Target, a DUF3010 family protein from Alphaproteobacteria (possibly a single domain of it): MIICGVDIKGKEANLAIVSSDSEGNIEHINCATKKLSLHDHEDAASLDALMKAIKAFANENKIDGFAIKSRKATGQLAAGGITFKIEALFQLSGTEVTFVSPPTLAAFTKKSNVATPPQSVKQYQADAYRAAAWKLAKV

Starting design, a 72-residue minibinder with three helices: STPAEQIADDTAWMVDFVDDPLDDLEATNRRLRMLVRYALRLRGRASGENRRDVEAALRRVRRRLAENRAAQ

Modelled complex:
Amino acid sequence: MIICGVDIKGKEANLAIVSSDSEGNIEHINCATKKLSLHDHEDAASLDALMKAIKAFANENKIDGFAIKSRKATGQLAAGGITFKIEALFQLSGTEVTFVSPPTLAAFTKKSNVATPPQSVKQYQADAYRAAAWKLAKV
Amino acid sequence: STPAEQIADDTAWMVDFVDDPLDDLEATNRRLRMLVRYALRLRGRASGENRRDVEAALRRVRRRLAENRAAQ
Repeated sequence: MIICGVDIKGKEANLAIVSSDSEGNIEHINCATKKLSLHDHEDAASLDALMKAIKAFANENKIDGFAIKSRKATGQLAAGGITFKIEALFQLSGTEVTFVSPPTLAAFTKKSNVATPPQSVKQYQADAYRAAAWKLAKV
Repeated sequence: STPAEQIADDTAWMVDFVDDPLDDLEATNRRLRMLVRYALRLRGRASGENRRDVEAALRRVRRRLAENRAAQ
């Protein structure tokens, strides 16, 4: 099973690909594409281009699912609106999406060694990696 | 959930929000100053591990503010 973790911040989606084998071993797949960006959220062609890039990325890397770190839509800690445009494009891409909250990832990190990113994971990919690892670990 | 679990959840949401980049330094600093106040409220309610986690988050927010001031 191959899961891509997604951490959406600003106008970018940070990505980390994690695989599990039939024995449950977890491996980071170090892809050259570590983020995808929305060029202009007020331009339909830019939205279409990002949708196509998400689909191409999923097909090229044989992604079985995206694990997206969720964000608040309302309230004092609400994420920026651009991030939800990016999220919607992942949801519409044709690949399964699962959400995981920051509290769930924090708890997972405290209790599980598989939550520790290997050195091949860039620091800005760390939560994307954790989201994918969480999805693979929950069975 | 329990009050302790709610504090842990709120801290995790806050920490995640600290890392969300903004293109505008002034807007970033306004958010970081709000997060200082948010962290201080959580600290007043927190004990044990939760309090240590909130205090670590507060140090991170303050470090970001100091870095931004030095970059001006």

The site on the target takes in strand residues D7, K9 and K69; loop residues G10, S70 to K72, Q76 to G80 and S101; and helical residues I82, T83, P102, P103, A106, K110 and D127. The starting binder lays its first helix across target P102, P103, K69 and L77, and the loop that follows meets target K9 and G10. Its second helix touches target Q76 and L77, and its third pairs with target K110. All structures and binding effects here are model predictions, and experiments might show otherwise. Every change is to the binder, and each variant is made from and compared with the best design so far.

D9N with W13Y leaves predicted binding about the same. Both positions are in the first helix. Binder N9 rests on target P103 as the aspartate did. The smaller ring of Y13 keeps target K72, P102 and P103 but no longer reaches S70 or R71, so the extra reach of tryptophan appears dispensable. The starting design stays.

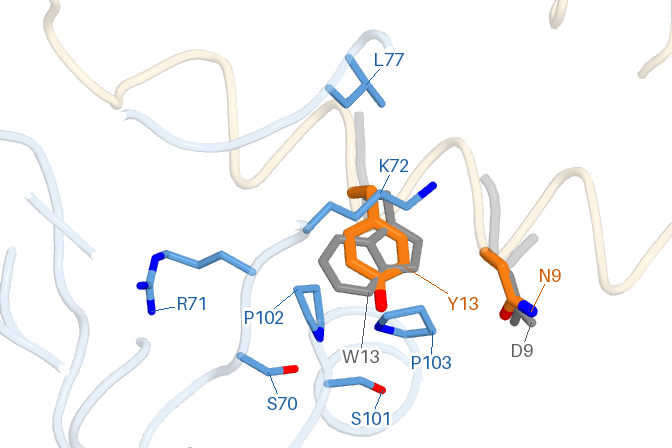
W13Y and D9N near target S70 to K72, P102 and P103, with old side chains gray, new ones orange and target residues blue. In every panel, a dashed line is a polar contact in that particular model; only those that persist from model to model count as bonds in the text.

D9N and W13Y, joined by N29R in the second helix, are predicted to strengthen binding. Positions 9 and 13 behave as before, so the comparison points to the arginine, at least in this background. The contacts do not explain it, as neither N29 nor R29 steadily touches the target. All three changes are carried forward.

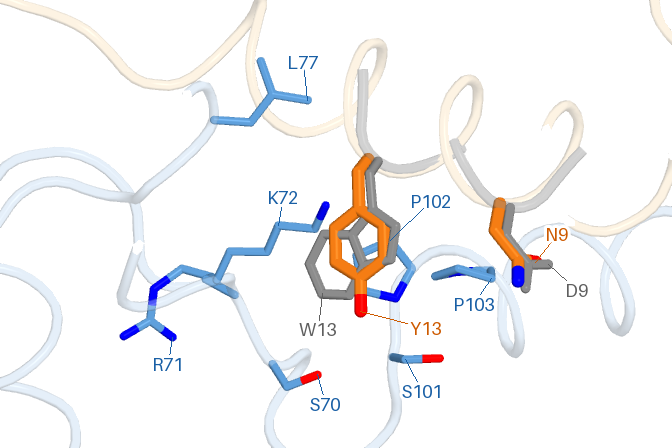
W13Y and D9N beside target K72, L77, P102 and P103.

M34A, L35A and D53T together make a far poorer predicted binder. In the second helix, alanines give up the contact of M34 with target Q76 and the light touch of L35 on target L77. In the third, threonine cannot keep the salt bridge to target K110. The binder's loop also loses packing on target K9 and G10. A new hydrogen bond from binder R41 to target Q76 evidently does not compensate, and the variant is dropped.

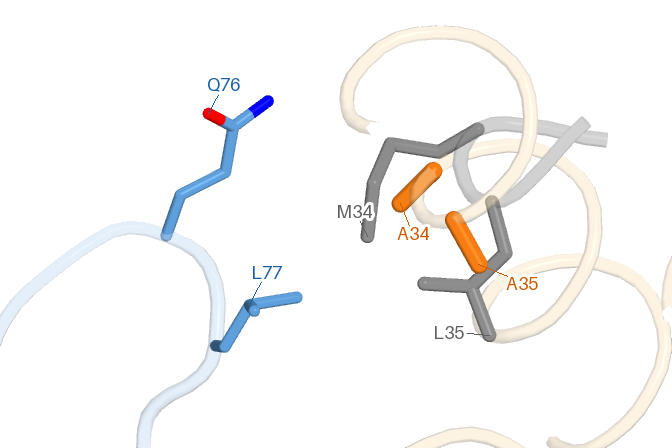
M34A and L35A next to target Q76 and L77.

P21K with E49R underperforms in silico. In the binder's loop, P21 lay against target K9 and G10; the lysine instead forms a salt bridge with target E12, while coming close to target K35. In the third helix, R49 still touches target K110 but replaces a salt bridge with like charges. Repulsion and loss of the rigid proline are both plausible costs.

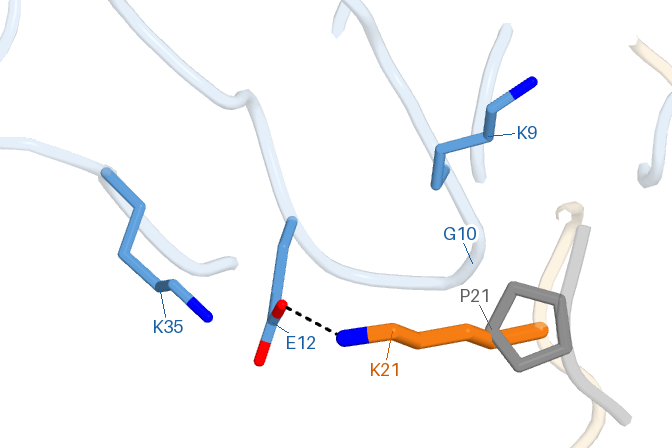
P21K among target K9, G10, E12 and K35.

D16Y, F17Y and D19F are expected to reduce affinity. In the first helix, D16 formed salt bridges with target K9 and K69. Y16 gives these up for packing on both lysines and R71, plus a hydrogen bond to the target's I8 backbone. Y17 adds hydrogen bonds to the backbone of target K72 and L77, while F19 in the loop only grazes target K9. The new bonds bring no net benefit, perhaps because the added rings fit this polar area awkwardly.

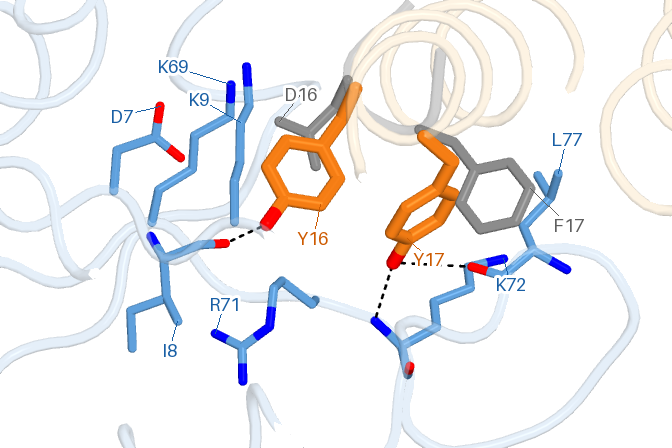
D16Y and F17Y with target I8, K9, K69, R71, K72 and L77.

Q6R with F17L, both in the first helix, outperforms in silico. Phenylalanine lay on target L77 and A78, whereas leucine lies on L77 and A79. A compact aliphatic side chain may nest better against this small nonpolar patch. Position 6 has no steady target contact either way, though its share of the gain cannot be separated. Both changes are kept.

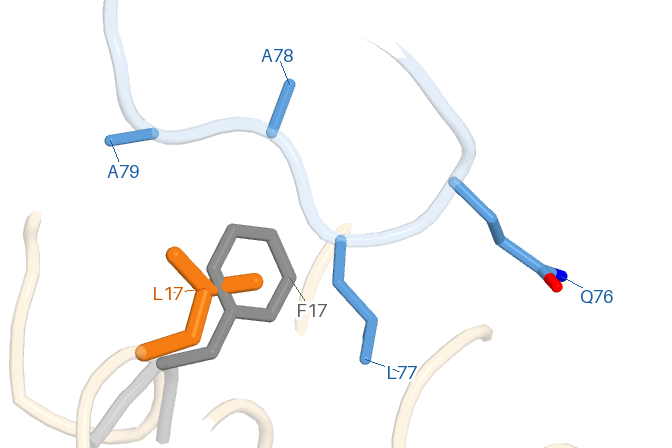
F17L against target L77, A78 and A79.

D20H, P21S and L22Y, all in the binder's loop, are predicted to weaken binding. D20 hydrogen-bonded to the backbone of target G10 and G80, while histidine merely leans on target K9. S21 retains little of the proline's contact with target G10, and Y22 loses a faint contact with target G80. A carboxylate is well suited to exposed backbone NH groups, so its removal may be part of the cost.

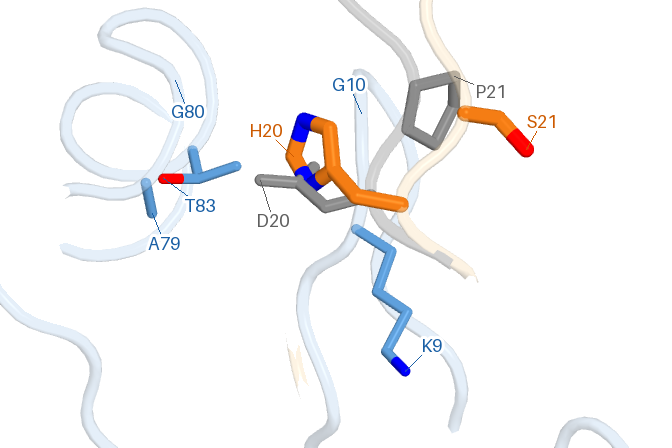
D20H and P21S near target K9, G10 and G80.

R31Y with L35H in the second helix is expected to reduce affinity sharply. R31 brushed target A78 to G80, and tyrosine makes no steady contact. H35 skims target L77 much as leucine did. Elsewhere, binder D20 loses its bond to target G80 and binder M34 leaves target Q76, although binder D10 and Y13 gain target L77. Such a large effect from marginal contacts suggests that these positions help hold the binder's shape.

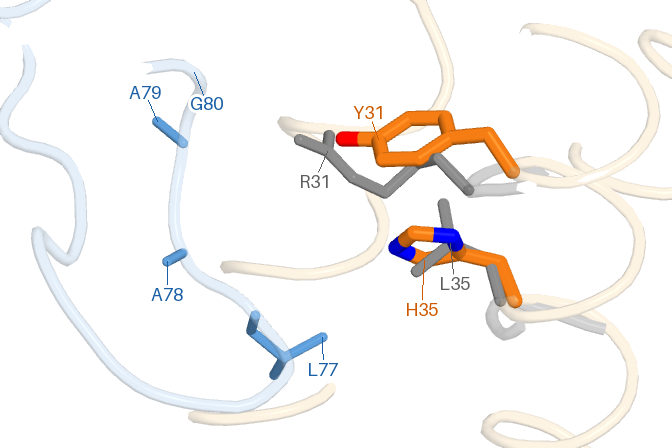
R31Y and L35H by target L77 to G80.

M14I, R33E, G44R and R69L give a better predicted binder. Position 14, in the first helix, only brushes target L77 before and after, and the other changes, in the second and third helices, have no steady target contact. Binder D10 and Y13 now pack on target L77, while binder D16 stops packing on target K69 but keeps that salt bridge. The benefit may be indirect, since replacing glycine often steadies a helix, but no single change can be credited. This becomes the best design so far.

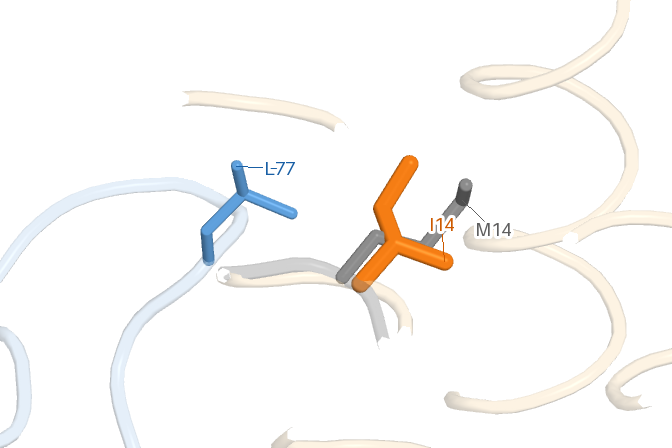
M14I beside target L77.

D16S with E49Q makes no appreciable difference in silico. Serine loses the salt bridges to target K9 and K69, yet hydrogen-bonds to K69 and keeps the backbone bond to K9. It also removes a negative charge close to target D7 and D127, which may offset the loss. Q49 keeps only a trace of contact with target K110, so that salt bridge seems expendable here. Neither change is adopted.

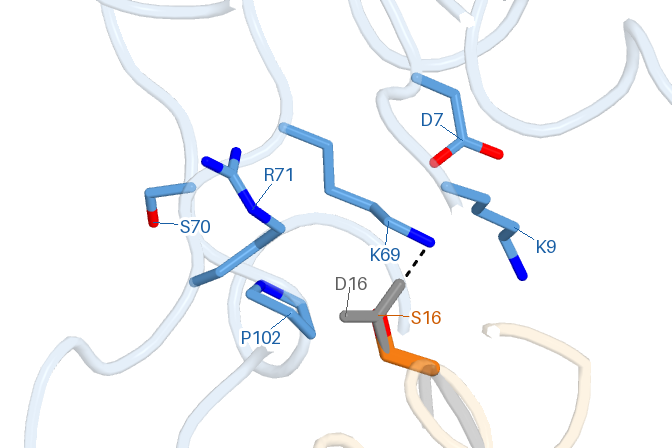
D16S among target D7, K9, K69 and P102.

A12E, D16P, D20N and Y38Q are predicted to weaken binding greatly. Binder E12 extends the alanine's packing on target P102 and P103 to A106. P16 loses the bonds to target K9 and K69, and proline may also distort the first helix. N20 holds the backbone of target G10 but not G80. In the second helix, Q38 trades the ring's packing on target Q76 and L77 for a hydrogen bond to Q76. The proline is a likely contributor, though not an isolated one.

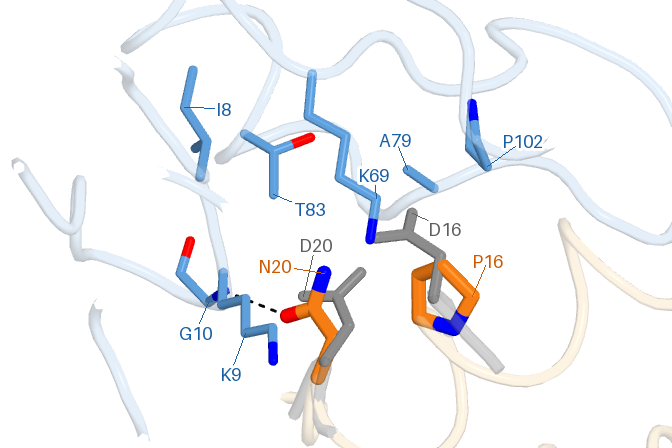
D16P and D20N near target K9, G10, K69 and P102.

With D16Q and D23L, expected affinity is essentially unchanged. Glutamine hydrogen-bonds to target K69 and packs on K69 and P102, again suggesting that a neutral polar residue can serve at position 16. Leucine in the binder's loop makes fuller contact with target I82, without a net gain. As in the D16S variant, binder D20 loses its bond to target G80, so that bond alone seems inessential. The best design so far stands.

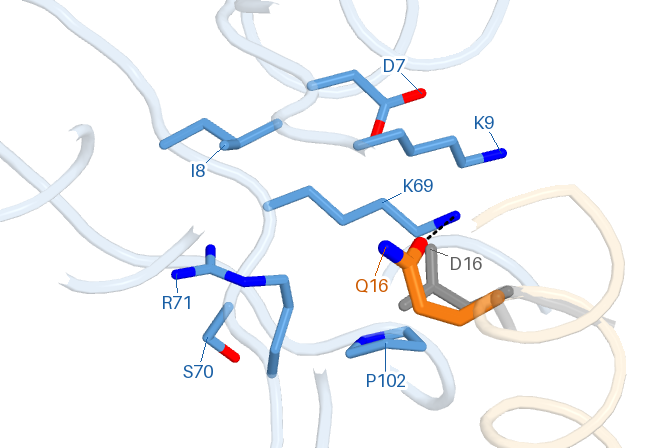
D16Q with target D7, K9, K69 and P102.

Y13W, L17Y, M34R and L35M underperform by a wide margin in silico. Binder W13 regains target S70 and R71 but leaves L77, and Y17 contacts target A78 in place of A79. R34 scarcely reaches target Q76, while M35 packs more fully on target L77. Binder D10 also loses target L77, and binder Y38 loses target Q76. Tryptophan was tolerated earlier, so the likelier problem is the combined repacking around this target loop.

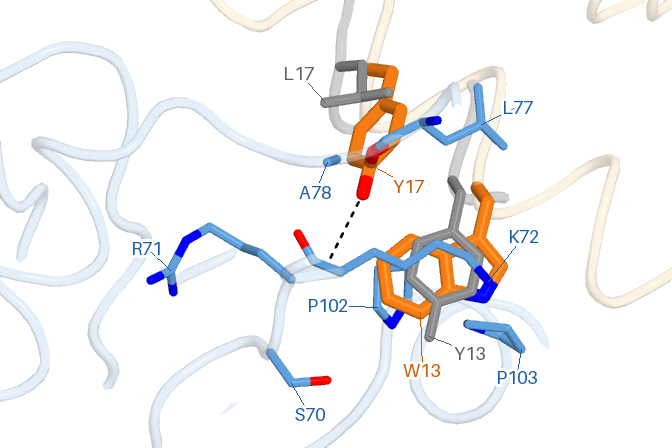
Y13W and L17Y by target S70 to K72, L77, A78, P102 and P103.

A12I with Y13D yields a poorer predicted binder. Isoleucine touches the same target prolines as alanine. Aspartate gains a salt bridge with target K72 and stays on L77, but abandons P102 and P103. Binder D16 also loses target P102, and binder D53 its salt bridge to target K110. Proline rings pack well against aromatic faces, which an exposed ion pair probably cannot replace.

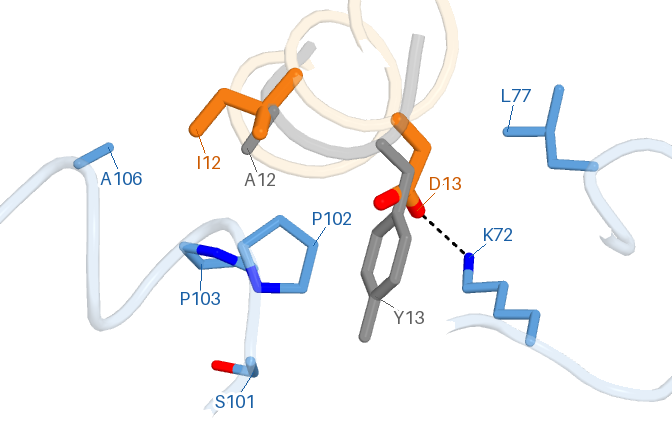
Y13D and A12I near target K72, L77, P102 and P103.

L22F, R31H and E49K are expected to lower affinity. Binder F22 loses a slight contact with target G80, and H31 brushes only target A78. K49 puts a positive charge beside target K110, where there had been a salt bridge. Taken with the E49R and E49Q variants, this suggests that repulsion matters more than losing the pair, although each came with other changes.

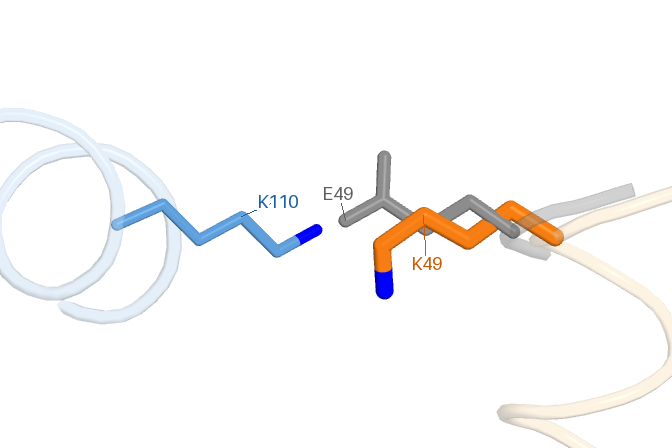
E49K next to target K110.

L17K with L35K is predicted to weaken binding severely, and the binder shifts on the target. K17 leaves target L77 and A79 for a salt bridge with target D7, close to the like charge of target K69. Binder D16 loses its bonds to target K9, which pairs with binder D20 instead. K35 still only skims target L77. Charges in place of these leucines probably disrupt the nonpolar packing that sets the pose.

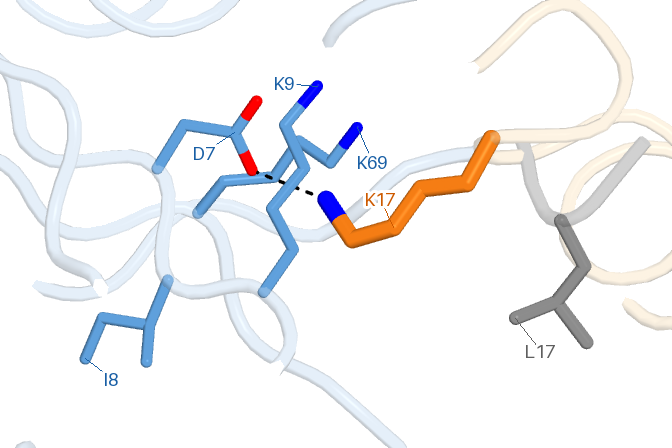
L17K near target D7, K9 and K69, with the old binder laid onto the new pose.

N9D with R52A performs about equally in silico. The restored aspartate rests on target P103 just as asparagine did, and position 52 in the third helix has no steady target contact either way. Charge at binder position 9 again appears to matter little. N9 and R52 are retained.

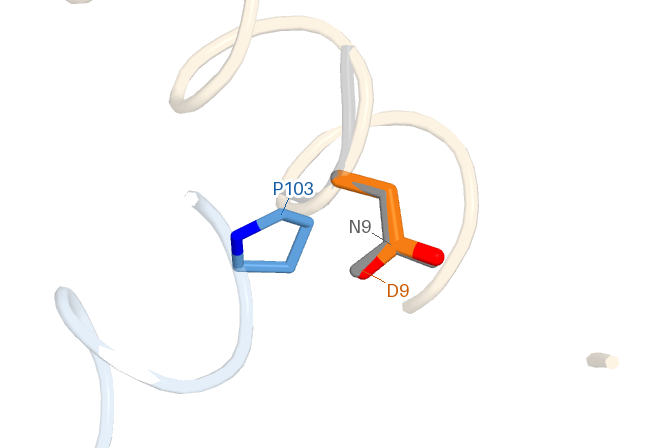
N9D against target P103.

N9V, D19G, L35F and Y38E underperform in silico. Binder V9 keeps target P103, and position 19 remains at the fringe of target K9. F35 packs more fully on target L77, but E38 loses L77 and hardly reaches Q76. Losing the tyrosine ring is a plausible cost, as in the Y38Q variant, and glycine may loosen the binder's loop.

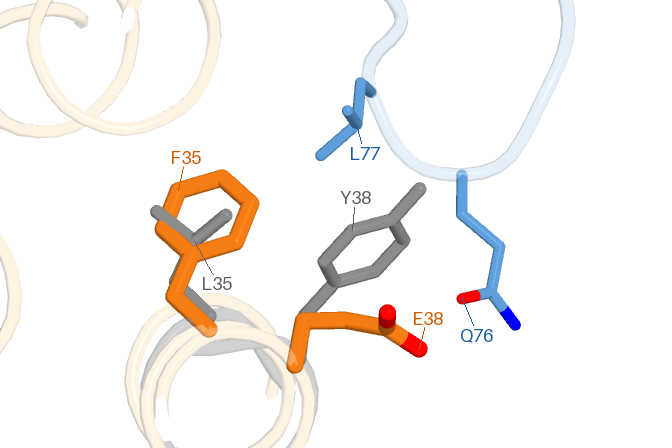
Y38E and L35F beside target Q76 and L77.

A12K, D19E, D20N and R31S make a much poorer predicted binder. No reliable placement on the target emerges, so the new contacts are unknown. The changes replace the alanine on target P102 and P103, the aspartate bonded to target G10 and G80, and residues lightly touching target K9 and A78 to G80. The loss cannot be assigned among them.

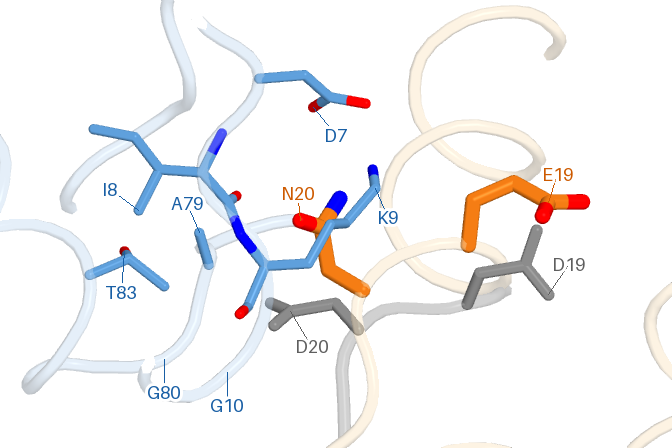
D20N and D19E near target K9, G10 and G80, with the variant laid onto the earlier design's pose.

The best design overall carries Q6R, D9N, W13Y, M14I, F17L, N29R, R33E, G44R and R69L. It far outperforms the start in silico, and its interface is predicted with confidence.

Final design: STPAERIANDTAYIVDLVDDPLDDLEATRRRLEMLVRYALRLRRRASGENRRDVEAALRRVRRRLAENLAAQ

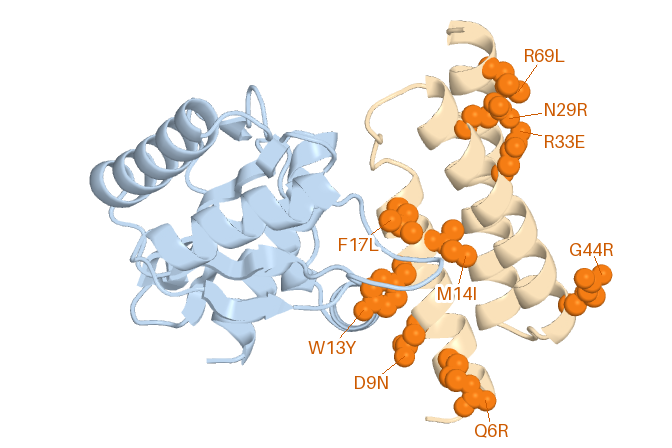
The whole final complex, with the target pale blue, the binder pale orange and side chains that differ from the start as orange spheres.

The predictions favor a binder whose first helix covers target P102, P103 and L77, with an aromatic residue at 13, alanine beside it at 12 and leucine at 17. Binder position 16 suits aspartate, serine or glutamine, each able to bond to target K69, while position 9 accepts aspartate or asparagine. In the binder's loop, D20 and P21 are favored against the target backbone around G10. In the second helix, M34 and Y38 cover target Q76 and L77, and R31 and L35 are best left in place despite their light contacts. Facing target K110, the predictions favor an acid at binder position 53 and an acidic or neutral polar residue at 49.

They disfavor positive charge at binder positions 17 and 49, proline or tyrosine at 16, and trading the rings at 13 and 38 for charged or smaller polar side chains. Most of these preferences are inferred from grouped changes. Every predicted gain includes a new arginine away from the interface, so noncontacting positions also deserve attention, while an extra salt bridge or hydrogen bond does not guarantee a better predicted binder.